The surface covered by this nanobody spans strands, helices and connecting loops of its target, a methylated-DNA-[protein]-cysteine S-methyltransferase from Methanomicrobiaceae. The structures described here, and every effect on binding, come from computational prediction and have not been measured.

The target sequence is: MHEGSCPFGLWHVHVAWEGDLVSGVCFLRHPASGGVPEQFTRYLAGDVTGLDGLHSVAVEGESLFARIYRAVQEVPYGETTTYGEVARRVGTVPRVVGTAMRLNPTPLVVPCHRVVAKDGPGGFSPSPELKQALLSMEKGKRTY

The starting nanobody is: EVQLVESGGGLVQAGGSLRLSCVASGIDVGFSNLAWYRQPPGNERDWVATIFFEVTLYADSVKGRFTVSRDNAKNTLYLQMNSLEPEDTATYYCWDWRNRIWGQGTLVTVSS

Structure prediction before any mutation:
């Protein structure tokens, strides 16, 4: 199991992985020693295909949450969907989708930032500003 | 407040078995990325196993001997350790990746 971090603005993206399998992503204010898979560095620099070839532990199996995360992975770079649309596609309710987004162990690889509320961006841990920065970067705007 | 409390450690002879428990509060183990780590005396913590939903992963040194599981009704993570070797002697910790929280640890001593 490998761990490392790379910068994104005032944040550091921490990654845990083994081969192509990513088991954790989180955003902290402090770096860790060690690098991350090159896919993360490329993605955070605006590469639309940067994260290709990486897999999340969260999408394995047939649980409701795994199905939600797979549906979210189908949202293309630079696009968004709603909690309600994901819920409809999977056969659940928007509140359950919201819970799955909050509990996502691998943001970015499972692009929960692309799931927004009907009337606004919705929540994002650790901050709504980071969600906006990711969405803006994916639309080709300079964010950090 | 998230808390993790390990138990079930002790002294066991080589070839023996133990089951460790990690009781959680403040999280739901059924929806958490949880891991077992171990710290041999005088060494750094080493990853042992991870569980998240239907995924389990094991360090090569324990694969086939150790099994991670959970009981969602008791909000408890388990580590079943079989065919124990002296090299498995360590303090064992459970770890919540999302909240960055360790338990206090439980000592396992494997004698020859």

Residues are numbered sequentially along each chain, without an antibody numbering scheme. At the start, the binder's CDR2 lies against the target's helical residues Val57, Ala58 and Phe65 and the loop from Glu60 to Glu62. CDR1 touches target Phe65, Leu103 and Ser23. In CDR3, Trp97 rests on the target's strands, while Arg98 reaches target Arg102 and Leu103. Each step mutates the running best, which is initially this design, and is compared with it.

We begin in CDR2 with F52W. The variant is predicted to bind less tightly than the running best. The binder's Phe52 sits against target Val57, Ala58 and Pro105, a nonpolar group well suited to a phenyl ring. With tryptophan, the model cannot place the binder reliably, so there are no new contacts to read. A reasonable inference is that the larger indole does not fit the same space. Phe52 stays.

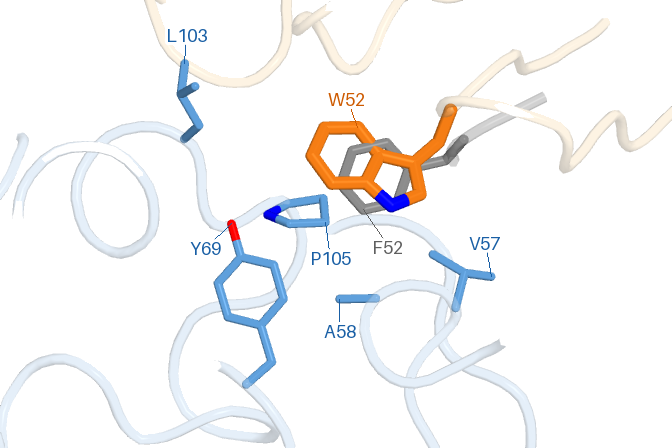
F52W beside target Val57, Ala58 and Pro105, with the old side chain in gray, the new one in orange and target residues in blue. Each close-up shows one of several predicted models, with close polar atoms joined by dashes; the text goes by what most predictions agree on, which may be fewer bonds.

The next step, F31W in CDR1, is an affinity-reducing change in the prediction. The binder's Phe31 lies against target Phe65 and Leu103, both hydrophobic. Tryptophan is hydrophobic too, but it is bulkier and carries a polar NH, and no dependable arrangement of the complex emerges. Crowding is a possible cause, and the mutation is dropped.

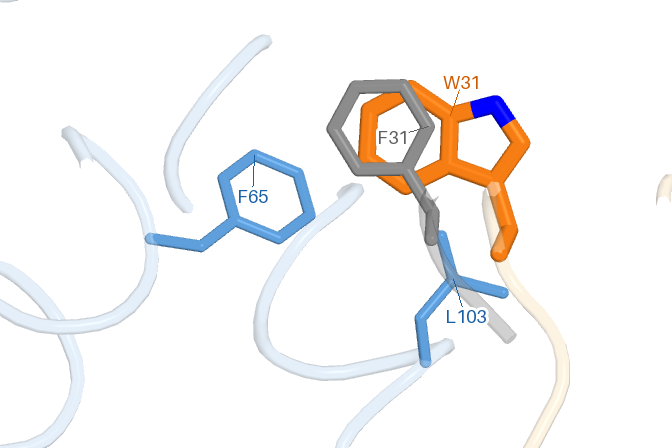
F31W with target Phe65 and Leu103.

After F52H/V55I, the computed affinity for the target is lower. Histidine puts a smaller, more polar ring where Phe52 meets the nonpolar patch. Isoleucine adds a carbon to the binder's Val55, also in CDR2, which touches target Val57 and Glu60. The variant's placement is uncertain, and because the mutations arrive together we cannot assign the loss to either. Neither is kept.

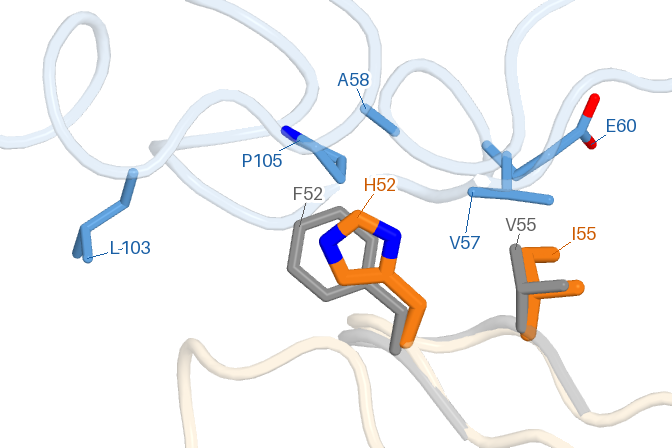
F52H/V55I laid onto the earlier design's pose, near target Val57, Ala58, Glu60 and Pro105.

For V55Q, predicted affinity relative to the running best falls. Glutamine replaces the compact hydrocarbon beside target Val57 and Glu60 with a longer, flexible side chain ending in an amide. An amide could in principle hydrogen bond to a glutamate, but the model gives no trustworthy complex to show this. Its length or its polarity may be unwelcome here, and Val55 remains.

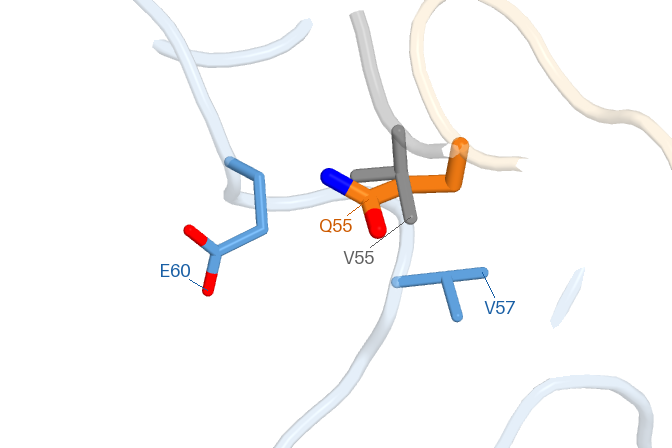
V55Q with target Val57 and Glu60.

With L57F in place, the binder is expected to bind the target worse. The binder's Leu57, in CDR2, touches target Leu21 on a strand. Phenylalanine keeps the hydrophobic character but exchanges a branched chain for a broad, rigid ring. The binding mode becomes uncertain, so a mismatch of shape is only a guess. The starting design is still the running best.

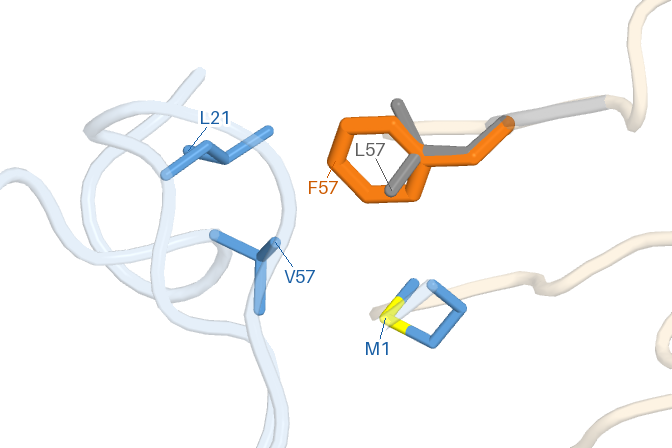
L57F laid onto the earlier design's pose, near target Met1, Leu21 and Val57.

V55A improves predicted binding. Valine touched both Val57 and Glu60 of the target, whereas alanine touches only Val57. The binder's Phe52 also changes partners, leaving target Val57 and meeting target Tyr69. Perhaps the smaller side chain lets CDR2 settle differently against the helices, which would fit the poorer result with glutamine. Notice that a residue can give up a contact while the design as a whole gains. V55A is carried forward.

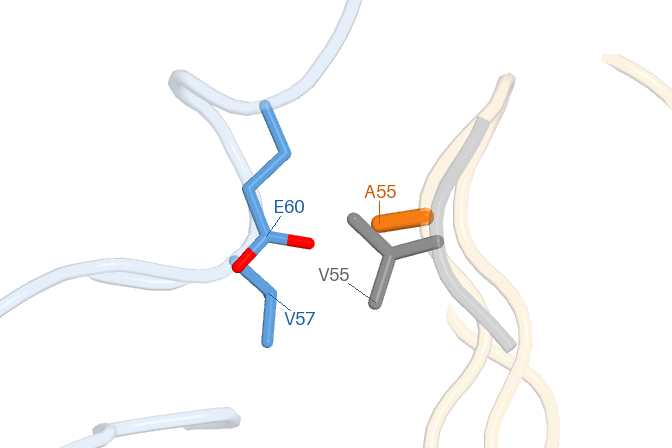
V55A with target Val57 and Glu60.

The F52R variant is predicted to bind far less tightly than the running best. The binder's Phe52 now lies among target Ala58, Tyr69 and Pro105. Arginine brings a long, positively charged side chain to this largely nonpolar site, and the model finds no convincing way to dock it. Burying a charge without a partner is usually costly. Taken with the tryptophan result, this suggests that the site wants both the size and the nonpolar character of phenylalanine, which is retained.

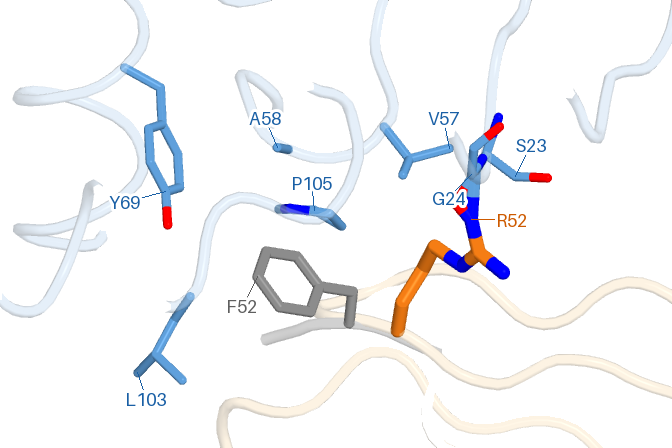
F52R among target Val57, Ala58, Tyr69, Leu103 and Pro105.

A55D is, by computation, a strongly affinity-reducing change. The methyl group of the binder's Ala55 rests on target Val57, and the aspartate variant has no well-defined placement. A carboxylate here would probably face a hydrophobic valine and lie near the like charge of target Glu60. The results at this position point to a side chain that is both small and uncharged, and Ala55 stays.

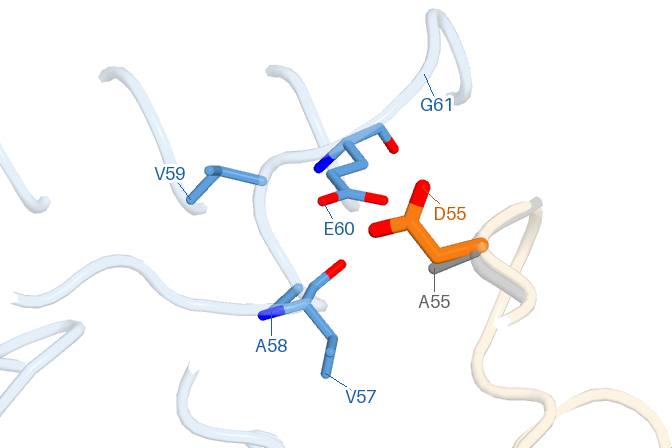
A55D laid onto the earlier design's pose, near target Val57, Glu60 and Gly61.

After F53L, the modelled affinity is much higher. The binder's Phe53, in CDR2, lay against target Phe65, and leucine keeps that partner. Elsewhere, the binder's Phe52 regains target Val57, and its Arg98 comes close to target Arg102, a pairing of like charges that should not help by itself. These changes do not fully explain so large a gain. Leucine may simply fit the helix surface better than a rigid ring, so an aromatic target residue need not call for an aromatic partner. F53L joins V55A in the running best.

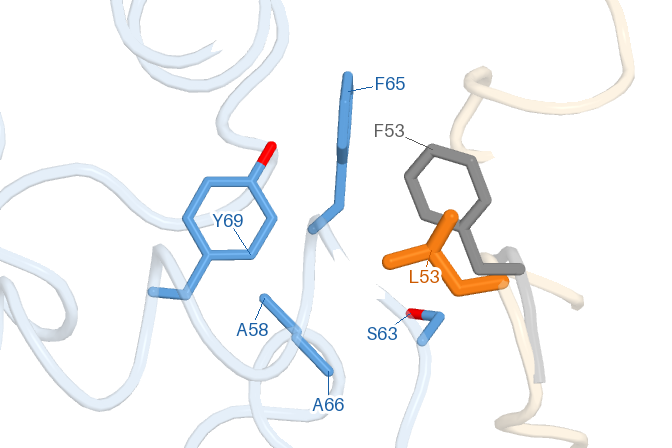
F53L with target Phe65, Ala66 and Tyr69.

For L57E, predicted affinity stays roughly level. The binder's Leu57 now touches target Leu21 and Val57. Glutamate has neither contact and instead hydrogen bonds to target Ser125, with the binder in a different pose. The tie therefore compares different arrangements of the complex and does not show that the original site accepts a charge. The running best keeps Leu57.

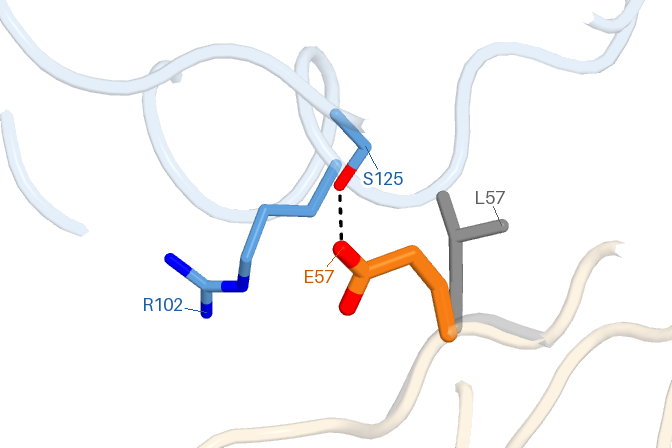
L57E with target Arg102 and Ser125, the old binder laid onto the new pose.

With R98Y, in CDR3, the binder is expected to bind the target worse. The binder's Arg98 rests against target Leu103 while sitting near the positive charge of target Arg102. Tyrosine removes that potential repulsion, but it makes no lasting contact with the target. Arginine's long, flexible chain apparently contributes more than its charge costs, and it is kept.

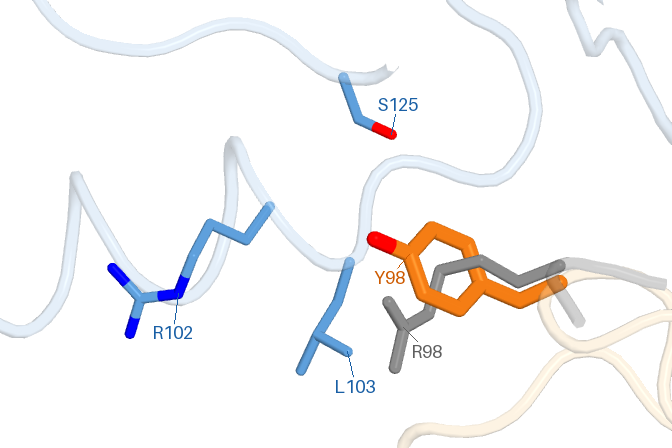
R98Y with target Arg102, Leu103 and Ser125.

L53E greatly weakens predicted binding. The binder's Leu53 offers a hydrocarbon surface to target Phe65, and with glutamate the model no longer settles on a binding mode. A carboxylate pressed against a phenyl ring would give up water and receive little in return. Both residues that dock reliably here, phenylalanine and leucine, are hydrophobic, which supports that reading. Leu53 remains.

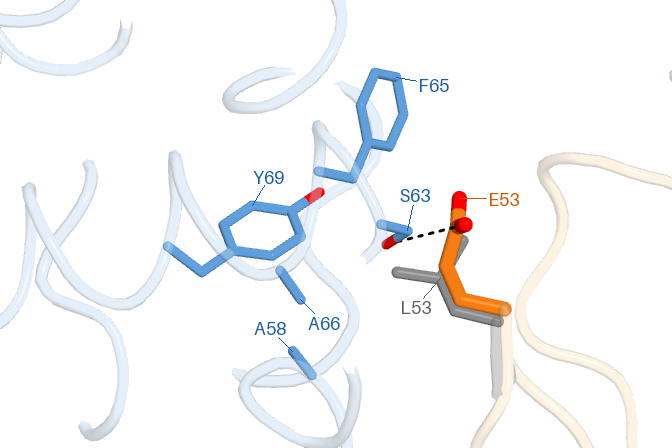
L53E with target Phe65, Ala66 and Tyr69.

The F31A/E54D variant is predicted to bind far less tightly than the running best. Alanine removes the ring with which the binder's Phe31 touches target Phe65. Aspartate shortens the binder's Glu54, in CDR2, which lies against target Gly61 and hydrogen bonds to the backbone of target Glu62. The complex is too uncertain to interpret. Lost hydrophobic surface, shorter reach or both could be responsible, and the pair is discarded.

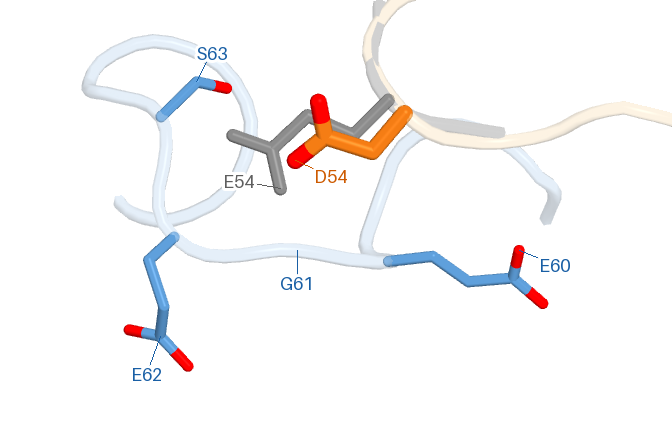
E54D beside the target loop from Glu60 to Ser63.

R98P is a strongly affinity-reducing change in the model. Proline has no persistent contact with the target, where arginine reached Leu103. Its neighbors in the binder suffer too: Trp97 loses a hydrogen bond to the backbone of target Val25, and Arg100 loses contact with target Cys26. Proline restricts the backbone and lacks an amide hydrogen, so it probably distorts CDR3. That could explain why it costs more than tyrosine did. Arg98 stays.

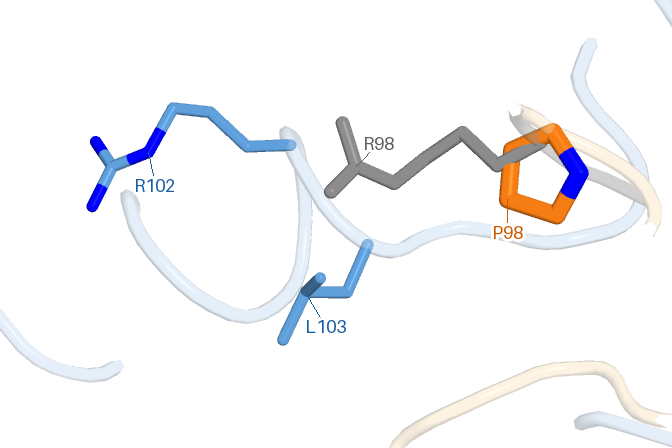
R98P with target Arg102 and Leu103.

After E54L, the computed affinity is much lower. Leucine's side chain cannot make the hydrogen bond that the binder's Glu54 forms with the backbone of target Glu62, and the variant cannot be positioned with confidence against the Gly61 loop. Since this mutation comes alone, it shows that position 54 matters to the prediction. The likely need is a polar group that reaches the loop backbone, which is also consistent with the earlier pair containing aspartate. Glu54 is retained.

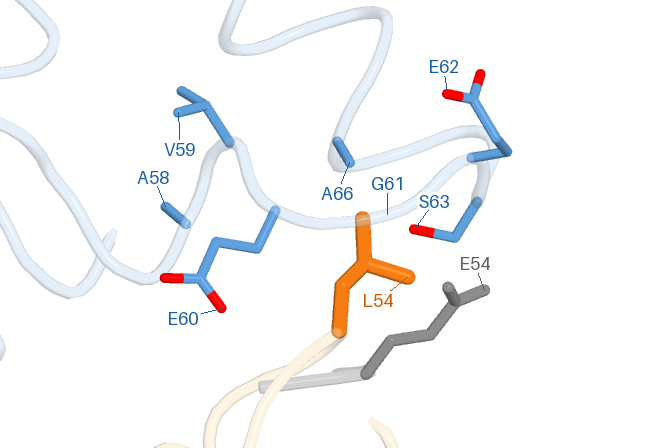
E54L laid onto the earlier design's pose, near target Glu60, Gly61, Glu62 and Ser63.

For F31L/S32A, both in CDR1, predicted affinity rises. In the running best, the binder's Phe31 touches only target Phe65, while leucine touches both Phe65 and Leu103. The binder's Leu53 also picks up target Ala66. Position 32 has no regular contact with the target as either serine or alanine. Better packing by leucine is an attractive explanation, but alanine could influence the loop's shape, so the credit belongs to the pair. Both are carried forward.

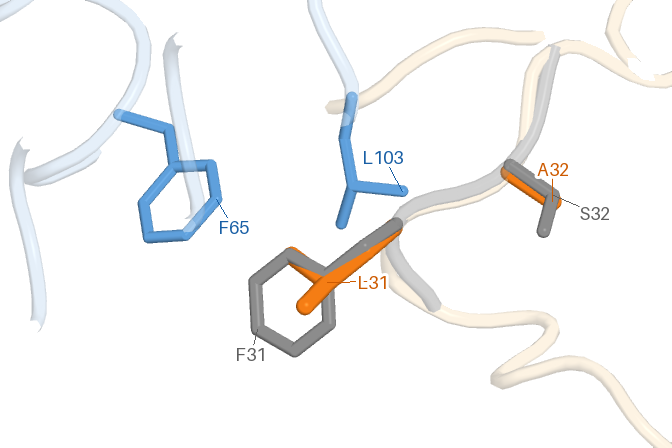
F31L/S32A with target Phe65 and Leu103.

The best design overall is therefore F31L/S32A/F53L/V55A. It has a confidently modelled interface and is predicted to bind far better than the starting nanobody.

Its sequence is: EVQLVESGGGLVQAGGSLRLSCVASGIDVGLANLAWYRQPPGNERDWVATIFLEATLYADSVKGRFTVSRDNAKNTLYLQMNSLEPEDTATYYCWDWRNRIWGQGTLVTVSS

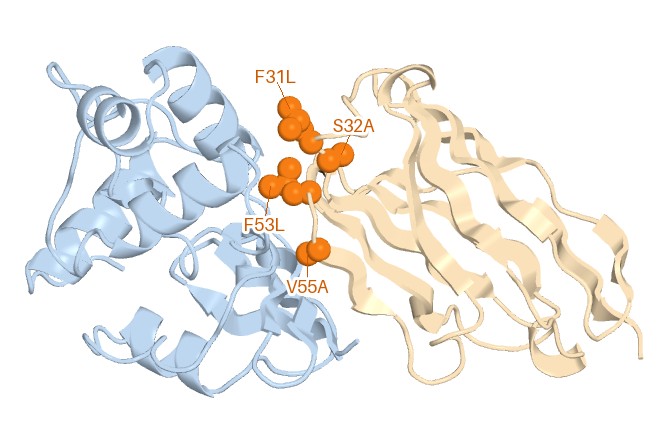
The whole final complex, with the target in pale blue, the binder in pale orange and the side chains that differ from the start as orange spheres.

For this target, the predictions favor hydrophobic side chains of moderate size against the helices. On the binder, that means Phe52 among target Val57, Ala58, Tyr69 and Pro105, Leu53 against target Phe65, Ala66 and Tyr69, and Leu31, tested only together with Ala32, against target Phe65 and Leu103. Position 55 does best with a small alanine beside target Val57, and Leu57 covers target Leu21 and Val57.

At the target's backbone, the predictions favor keeping polar partners: the binder's Glu54 for target Glu62, and its Arg98, which in the final model hydrogen bonds to the backbone of target Arg102 and touches Leu103 despite the nearby like charge. The binder's Trp97 spreads across the strands, and its Asn33 bonds to the backbone of target Ser23, though neither was varied. The changes to avoid, by the same predictions, are larger aromatics at binder positions 31, 52 and 57, charges at 52, 53 and 55, a nonpolar replacement such as leucine at 54, and tyrosine or especially proline at 98.